# A nanobody against a DUF6950 domain-containing protein

The starting design was a 113-residue nanobody, seated with all three CDRs and part of its framework against a DUF6950 domain-containing protein from a viral metagenome. Every structure and binding effect described here was computed, not measured.

Target sequence: MRCPGWEYSLVAYANAQLGRPFLWGETDCFSLAREALGVILAPNPLANVPGYTSREEADEVAGAVLDVADALERLGAYSRPISFAQQGDVVTIPGDDGSGLPRFGFVPDGRGRLMTSDPIGGVEILPLNNAPAGSLAWRWA

Starting nanobody: QVQLQESGGGLVQPGGSLRLSCAASGTIVSLSSLGWYRQAPGKERELVASILDEEYIRYAESVEGRFTISRDNVKNTLYLQMNSLKPEDTAMYYCRDRLWQSWGQGTQVTVSS

Folding the sequences together gives this model.
Amino acid sequence: MRCPGWEYSLVAYANAQLGRPFLWGETDCFSLAREALGVILAPNPLANVPGYTSREEADEVAGAVLDVADALERLGAYSRPISFAQQGDVVTIPGDDGSGLPRFGFVPDGRGRLMTSDPIGGVEILPLNNAPAGSLAWRWA
Amino acid sequence: QVQLQESGGGLVQPGGSLRLSCAASGTIVSLSSLGWYRQAPGKERELVASILDEEYIRYAESVEGRFTISRDNVKNTLYLQMNSLKPEDTAMYYCRDRLWQSWGQGTQVTVSS
């Protein structure tokens, strides 16, 4: 169930994250998306994914997931083409590192933007309309 | 697929100026996902500047006030104007697409007396 006033709370959350450095388990792309969902939904569908504090631990958590799309669907999400993304959607962007794991982000507002993070640049906001082919928007009913 | 080509690097004296260019081609047509990065000898790569729009521009603290990022959407080119250059600015400078996670080959900037 969506939290009352989640639209404003999500914008506030996103604004609070701008400019933060990259930290595994806190401001990495998955952790940002998970916390954003916690602002949007109660209970948070991603709350039980194990935490981590390093790249190595994150790789172990990721290694337990064979198919991220299937995992998200089992948690109650459904996908839409990225061109249909709306405020509050989680976004997956196909990875190019050979792991098969996508990069995560979320849509913070109605301005055609996505929030994600990067080990070099930290938390960043990027144009949604440039998303690579195969990117998906994920929504919970 | 995005292809990025940097140019404009070179040898310059302290206090000098250079303008770097990043020509973008391929499937991407928006410059808003691009950023300038650098790697000095013995250091990790760092974000130097990025621009989403005129209201959201980021600079590394060490270059703020001296460097200016800009873009020309007609030429599909991102620029970095570097003024008041210091020896500490010596690095390989890279253009990078932050969505597609692709890097250019880099252009060397050397600031020496």
């Amino acid at each position: 169930m969506r939290c009352p006033g989640w639209e404003y709370s999500l914008v506030a959350y996103a604004n609070a994250q701008l400019g933060r450095p990259f930290l595994w388990g806190e401001t990495d792309c998955f952790s940002l998306a998970r916390e954003a969902l916690g602002v949007i939904l109660a209970p948070n569908p991603l709350a039980n994914v194990p935490g981590y504090t390093s790249r190595e631990e994150a790789d172990e958590v990721a290694g337990a997931v064979l198919d991220v799309a299937d995992a998200l669907e089992r948690l109650g999400a459904y996908s839409r083409p990225i061109s249909f993304a709306q405020q509050g959607d989680v976004v997956t962007i196909p990875g190019d590192d050979g792991s098969g794991l996508p990069r995560f982000g979320f849509v913070p507002d109605g301005r055609g933007r996505l929030m994600t993070s990067d080990p070099i640049g930290g938390v960043e906001i990027l144009p949604l309309n440039n998303a690579p082919a195969g990117s998906l928007a994920w929504r919970w009913a | 697929q995005v292809q990025l080509q940097e140019s404009g690097g070179g040898l310059v004296q302290p206090g000098g100026s250079l303008r770097l260019s990043c020509a973008a081609s391929g499937t991407i047509v928006s410059l808003s996902s691009l950023g300038w990065y650098r790697q000095a000898p013995g250091k990790e790569r760092e974000l130097v500047a990025s621009i989403l729009d005129e209201e959201y521009i980021r600079y590394a603290e060490s270059v703020e006030g001296r460097f200016t990022i800009s873009r020309d959407n007609v030429k599909n080119t991102l620029y970095l104007q570097m003024n008041s250059l210091k020896p500490e600015d010596t690095a390989m400078y890279y253009c990078r697409d932050r969505l597609w996670q692709s890097w250019g080959q880099g252009t060397q900037v050397t600031v020496s007396s």

Numbering runs sequentially along each chain, without an antibody scheme. The binder's CDR1 lay against target P127 and N130, while CDR2 reached target L18, G121, V123 and I125 to P127. In CDR3, R96 and R98 formed salt bridges with target D118 and E124, and L99 and W100 sat along the target's L126 to P132 stretch. Framework residues Y37, L47 and W103 covered target I120 and G121.

Each variant was built on the best design so far, the parent, and compared with it. All swaps were in the binder.

## CDR3 and the target's charged residues

The first variant carried L31I/R98N, and predicted binding was impaired. Position 31 made no steady contact with either side chain. N98 kept the backbone hydrogen bond to target R103 and the packing on L126, but lost arginine's salt bridge with target E124. Neither swap could be blamed individually, and the starting design remained the parent.

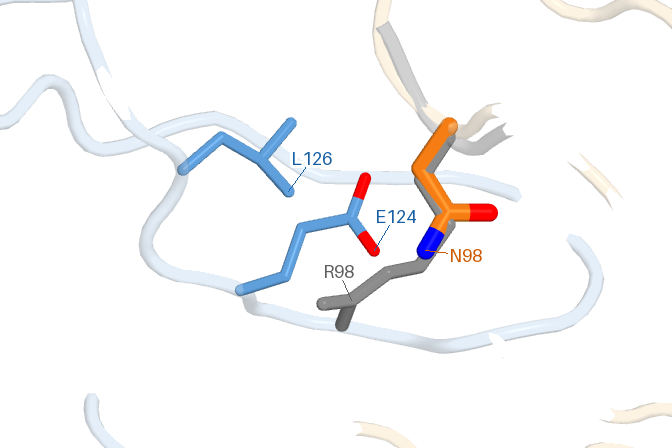
R98N near target E124 and L126, with the old side chain gray, the new one orange and target residues blue. These views use one predicted model apiece and draw its polar contacts as dashes; the discussion ignores those that don't recur across predictions.

After L99M/Q101R, the binder showed a gain in predicted affinity. L99 had rested on target L126, P127 and N130; the flexible methionine gave up P127 but added L114, A131 and P132. Q101 had only grazed target D96 and R103, whereas R101 formed salt bridges with target D96 and D118 and hydrogen-bonded to the S117 backbone. The acidic partners probably offset the nearby positive charge of target R103. Both swaps were carried forward, sharing the credit.

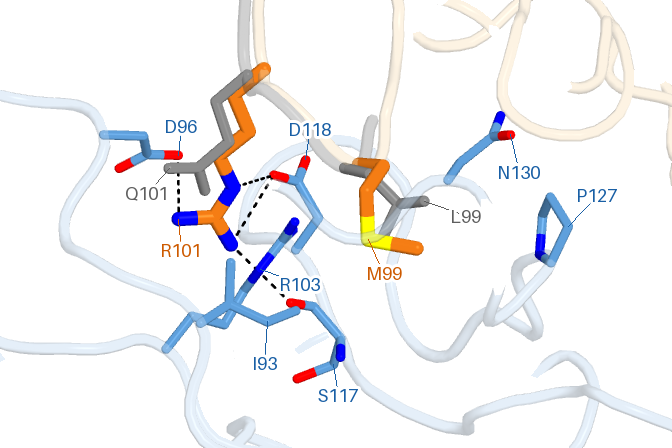
L99M/Q101R among target I93, D96, R103, S117, D118, P127 and N130.

When R101W was introduced, modelled binding weakened. Tryptophan lay against target D96, D97 and R103, but lost arginine's salt bridges and its bond to S117. Aromatic bulk seemed a poor substitute for positive charge among these aspartates.

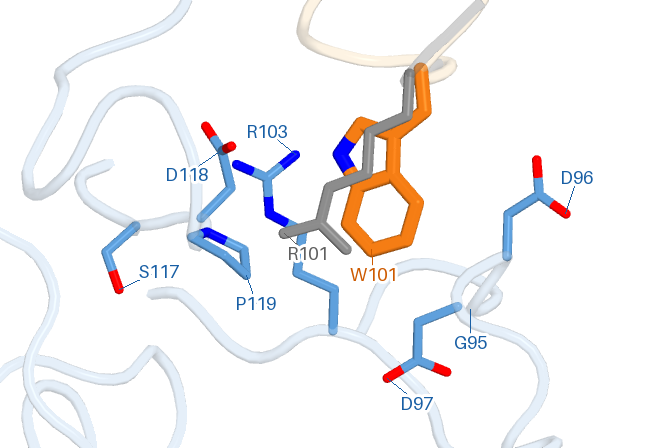
R101W beside target D96, D97, R103, S117 and D118.

V29L/R101A was a predicted regression. V29 had touched target N129 and bonded through its backbone to N130, while leucine hardly reached either. A101 offered only a backbone hydrogen bond to target D96. The missing salt bridges were a plausible cause, though CDR1 had also loosened.

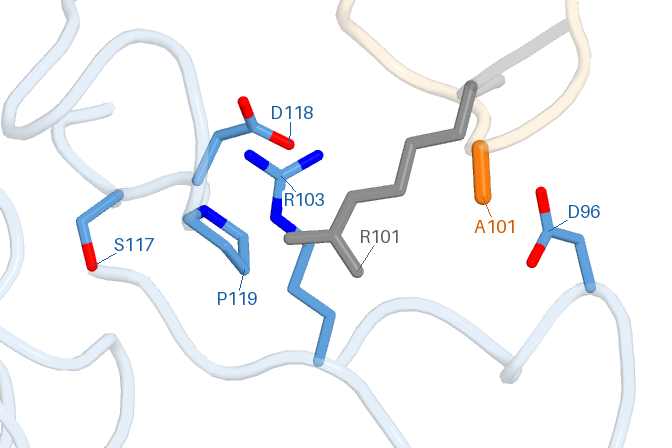
R101A near target D96, R103, S117 and D118.

## CDR3 and its neighbouring loops

The binder was next changed by Y56W/M99K, and predicted binding fell sharply. In the parent, Y56 lay on target L18 and M99 filled a largely nonpolar patch. The variant could not be placed reliably, so its contacts were unknown. A charged lysine in that patch may have been costly, as may the larger ring at 56.

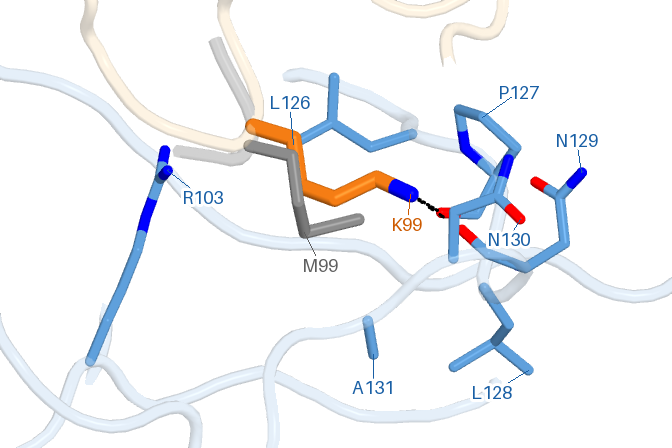
M99K with target R103 and residues L126 to A131.

R96L/R98G brought a large loss in computed affinity. It removed the arginines that paired with target D118 and E124, and again no trustworthy binding orientation emerged. Lost charge pairing could explain this, but glycine might also have made CDR3 too flexible.

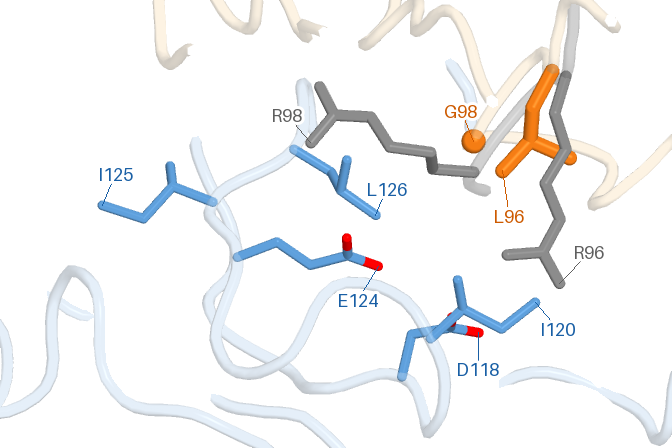
R96L/R98G laid onto the earlier design's pose, near target D118, I120, E124, I125 and L126.

With S30Y/R98H, binding was predicted to weaken. Y30 traded serine's backbone bond to target N130 for a hydrogen bond and packing with N129. H98 kept the backbone bond to target R103 but lost E124 and L126. Binder S32 and S33 also left target P127, suggesting that CDR1 had been displaced.

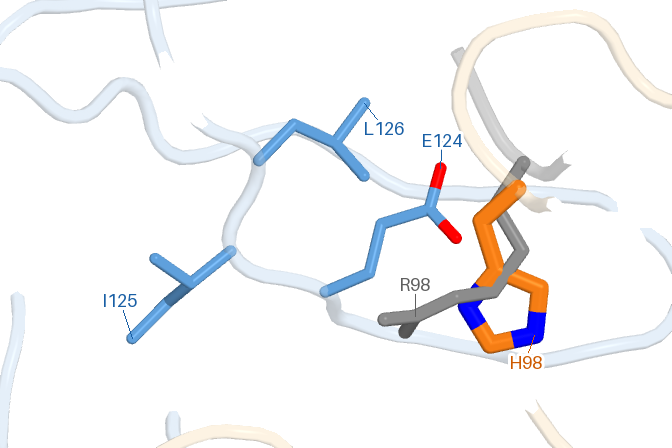
R98H beside target E124, I125 and L126.

S32Y/R96H also fell behind the parent in the prediction. Tyrosine rested on target P127 just as serine had, gaining no new partner. Histidine, shorter than arginine and mostly neutral, lost the salt bridge to target D118 and made no steady contact. The parent stayed unchanged.

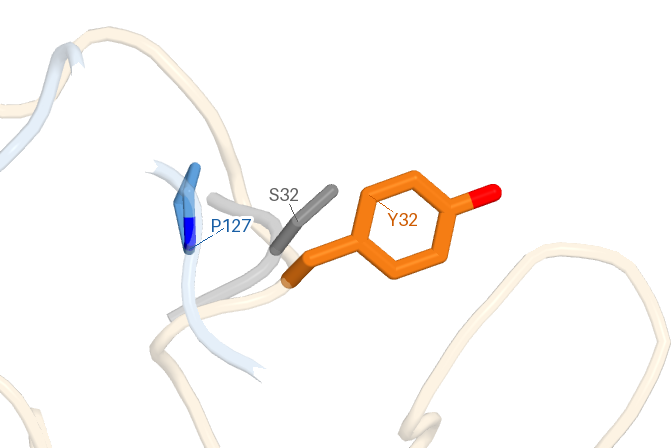
S32Y against target P127.

## Around target E124 to P132

The single swap W100R enhanced predicted binding and was carried forward. Tryptophan had bonded to the backbone of target N130 and leaned on P132. Arginine gave up P132, kept the backbone bond and added a further hydrogen bond to N130. A long, flexible hydrogen-bond donor may have suited this polar spot better, although CDR1 lost some of its hold nearby.

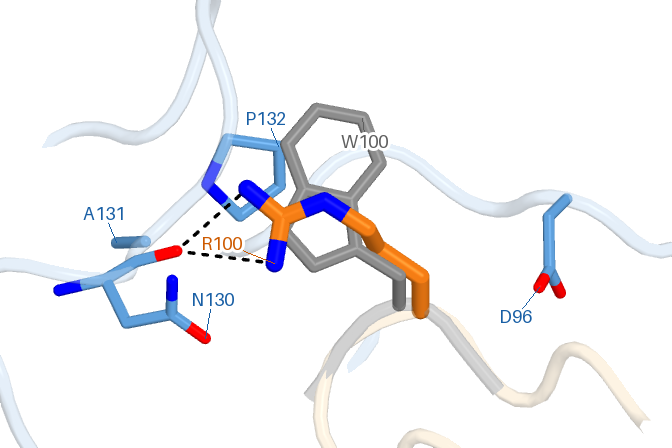
W100R near target D96, N130, A131 and P132.

After R58N/R98K, predicted affinity was on a par with the parent, which was retained. N58 lost arginine's hydrogen bonds to the backbone of target G121 and V123. K98 still met target R103 and L126 but left E124, which R98 had been touching without a salt bridge in this parent. These losses apparently cost little.

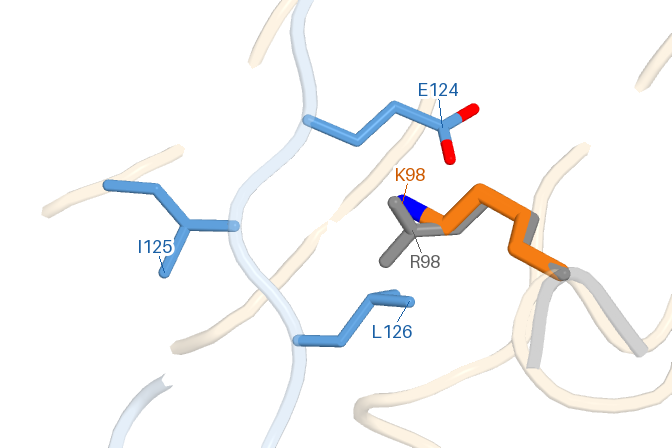
R98K beside target E124, I125 and L126.

When S33R/R101V was introduced, modelled binding became much weaker. S33 had hydrogen-bonded to target N130; R33 bonded to that residue's backbone and pressed on P127. V101 touched target D96 and D97 but lost the links to S117 and D118. Either crowding at 33 or the missing charge at 101 could have contributed.

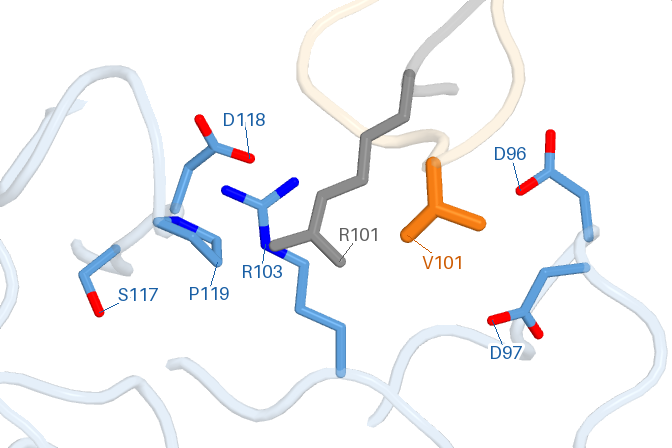
R101V among target D96, D97, R103, S117 and D118.

R98N alone was a predicted improvement and became the new parent. Arginine had packed on target E124 and L126 and bonded through its backbone to R103, whereas asparagine only brushed them. Neighbouring M99 took over the backbone bond and gained target P127, so a smaller residue may have let the loop settle differently. The first variant had contained this same swap, but alongside L31I and in a different CDR3, where it broke a salt bridge.

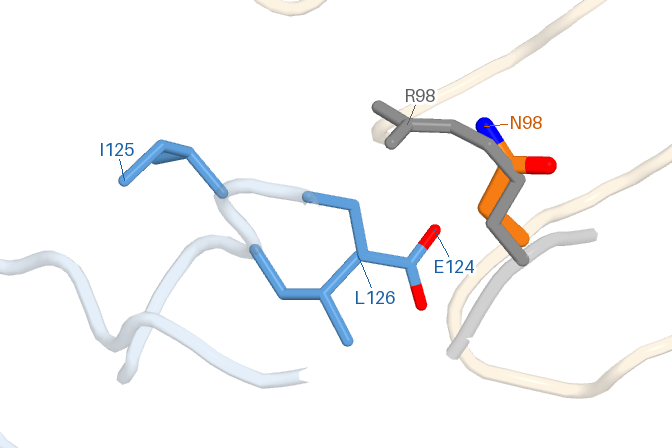
R98N near target E124, I125 and L126.

## CDR1 and the rest of the binding face

The binder was then changed by S32R/N98I, and predicted binding was severely impaired. S32 had only skimmed target N130, while R32 lay on P127. I98 packed on target L126, and M99 lost P127. The larger side chains may have disturbed the seating of CDR3, but the contacts did not explain so large a drop.

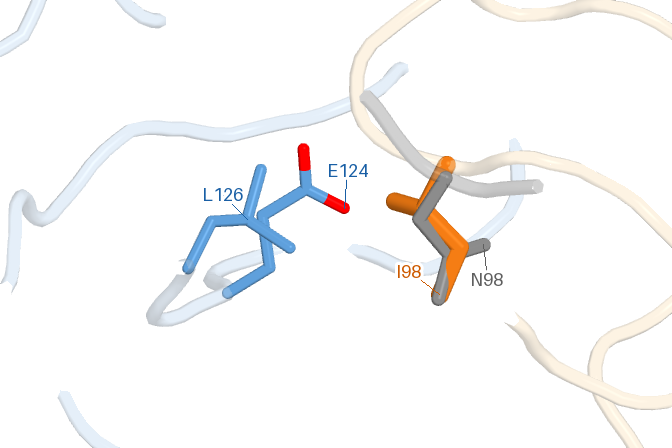
N98I beside target E124 and L126.

After S33L, the binder showed a steep loss in predicted affinity. Serine had sat lightly against target I125, L126 and P127; leucine pressed on E124 and L126. Together with the S33R variant, this suggested little room at 33. More contact did not mean a better fit.

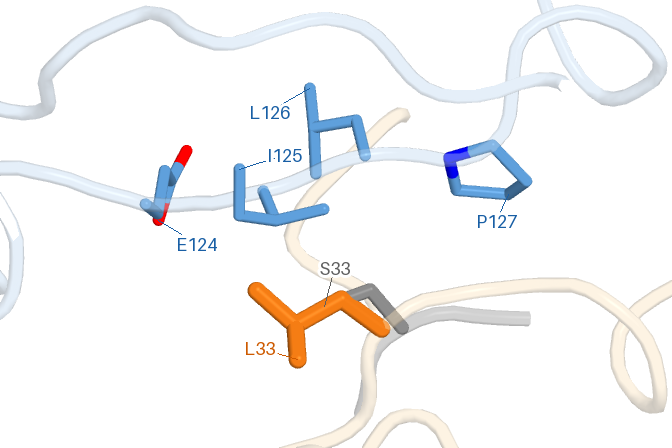
S33L against target E124, I125, L126 and P127.

When R101N was introduced, computed binding weakened greatly. Asparagine scarcely reached target D96 and lost both the D118 salt bridge and the packing on R103. Binder M99 also lost its backbone bond to target R103. Polarity alone seemed insufficient without arginine's length and charge.

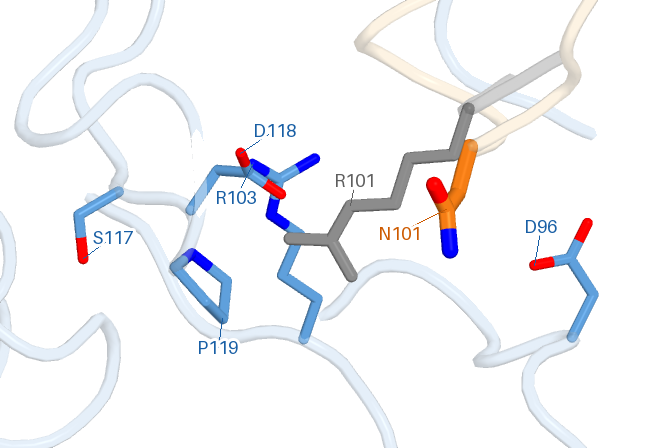
R101N near target D96, R103, S117 and D118.

S32G made essentially no predicted difference and was not kept. Serine had grazed target N130, and glycine grazed P127 and N130, so the serine side chain was probably contributing little.

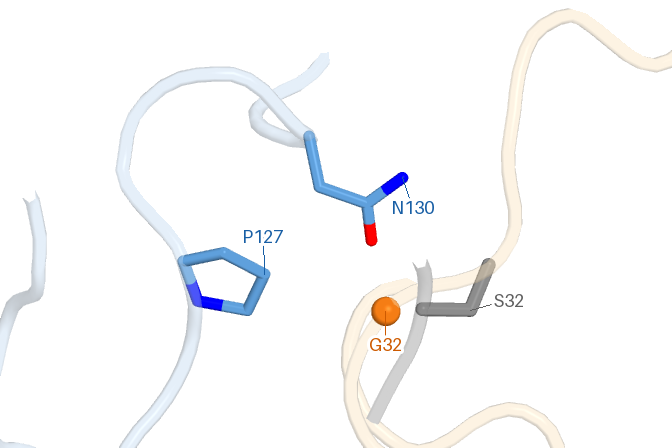
S32G beside target P127 and N130.

The binder was changed by Y56V/R100T, and predicted binding suffered. Valine lost tyrosine's contacts with target L18 and I125, and threonine lost arginine's bond to the N130 backbone. Both were probably too short to reach, though their effects could not be separated.

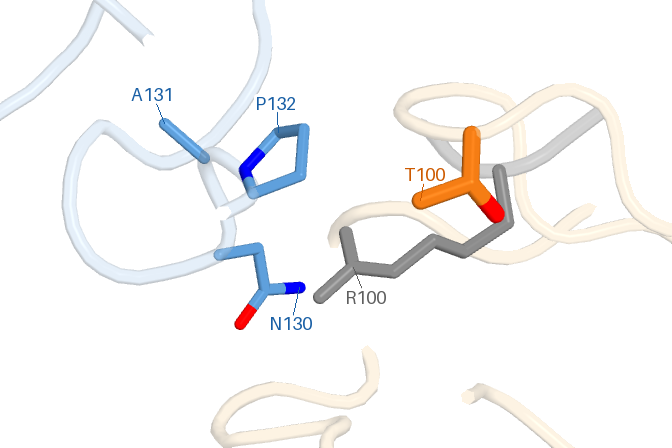
R100T near target N130, A131 and P132.

## What the target wants

The best design carried R98N/L99M/R100 in place of the starting R98, L99 and W100, together with Q101R. It was predicted to bind far better than the start, with a confidently modelled interface.

Final nanobody: QVQLQESGGGLVQPGGSLRLSCAASGTIVSLSSLGWYRQAPGKERELVASILDEEYIRYAESVEGRFTISRDNVKNTLYLQMNSLKPEDTAMYYCRDNMRRSWGQGTQVTVSS

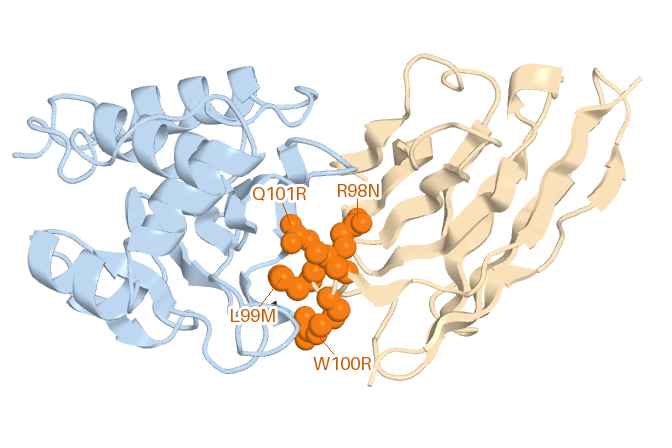
The whole final complex, with the target pale blue, the binder pale orange and side chains that differ from the start shown as orange spheres.

The predictions favored long, positively charged side chains facing target D118. Arginine at binder 101 had the clearest support, since every variant replacing it fared worse; R96 was supported only by paired swaps. They also favored arginine at 100, bonding to target N130, and a flexible nonpolar residue such as methionine at 99, spread over target L126, P127, A131 and P132. With that loop in place, a modest asparagine was preferred at 98.

Around this core, binder Y56 covered target L18 and I125, L52 met target P127, and E55 paired with target R111. Framework Y37, L47 and W103 remained on target I120 and G121, although they were never varied. Binder R58's hydrogen bonds appeared dispensable in the one pairing tried.

The predictions argued against neutral residues at binder 101 and bulk at 33. Less firmly, because the swaps came in pairs, they argued against large residues at 30 and 32, lysine at 99, and replacing R96 or Y56. Overall, they favored a compact CDR1 beside a CDR3 that supplies both positive charge and nonpolar packing.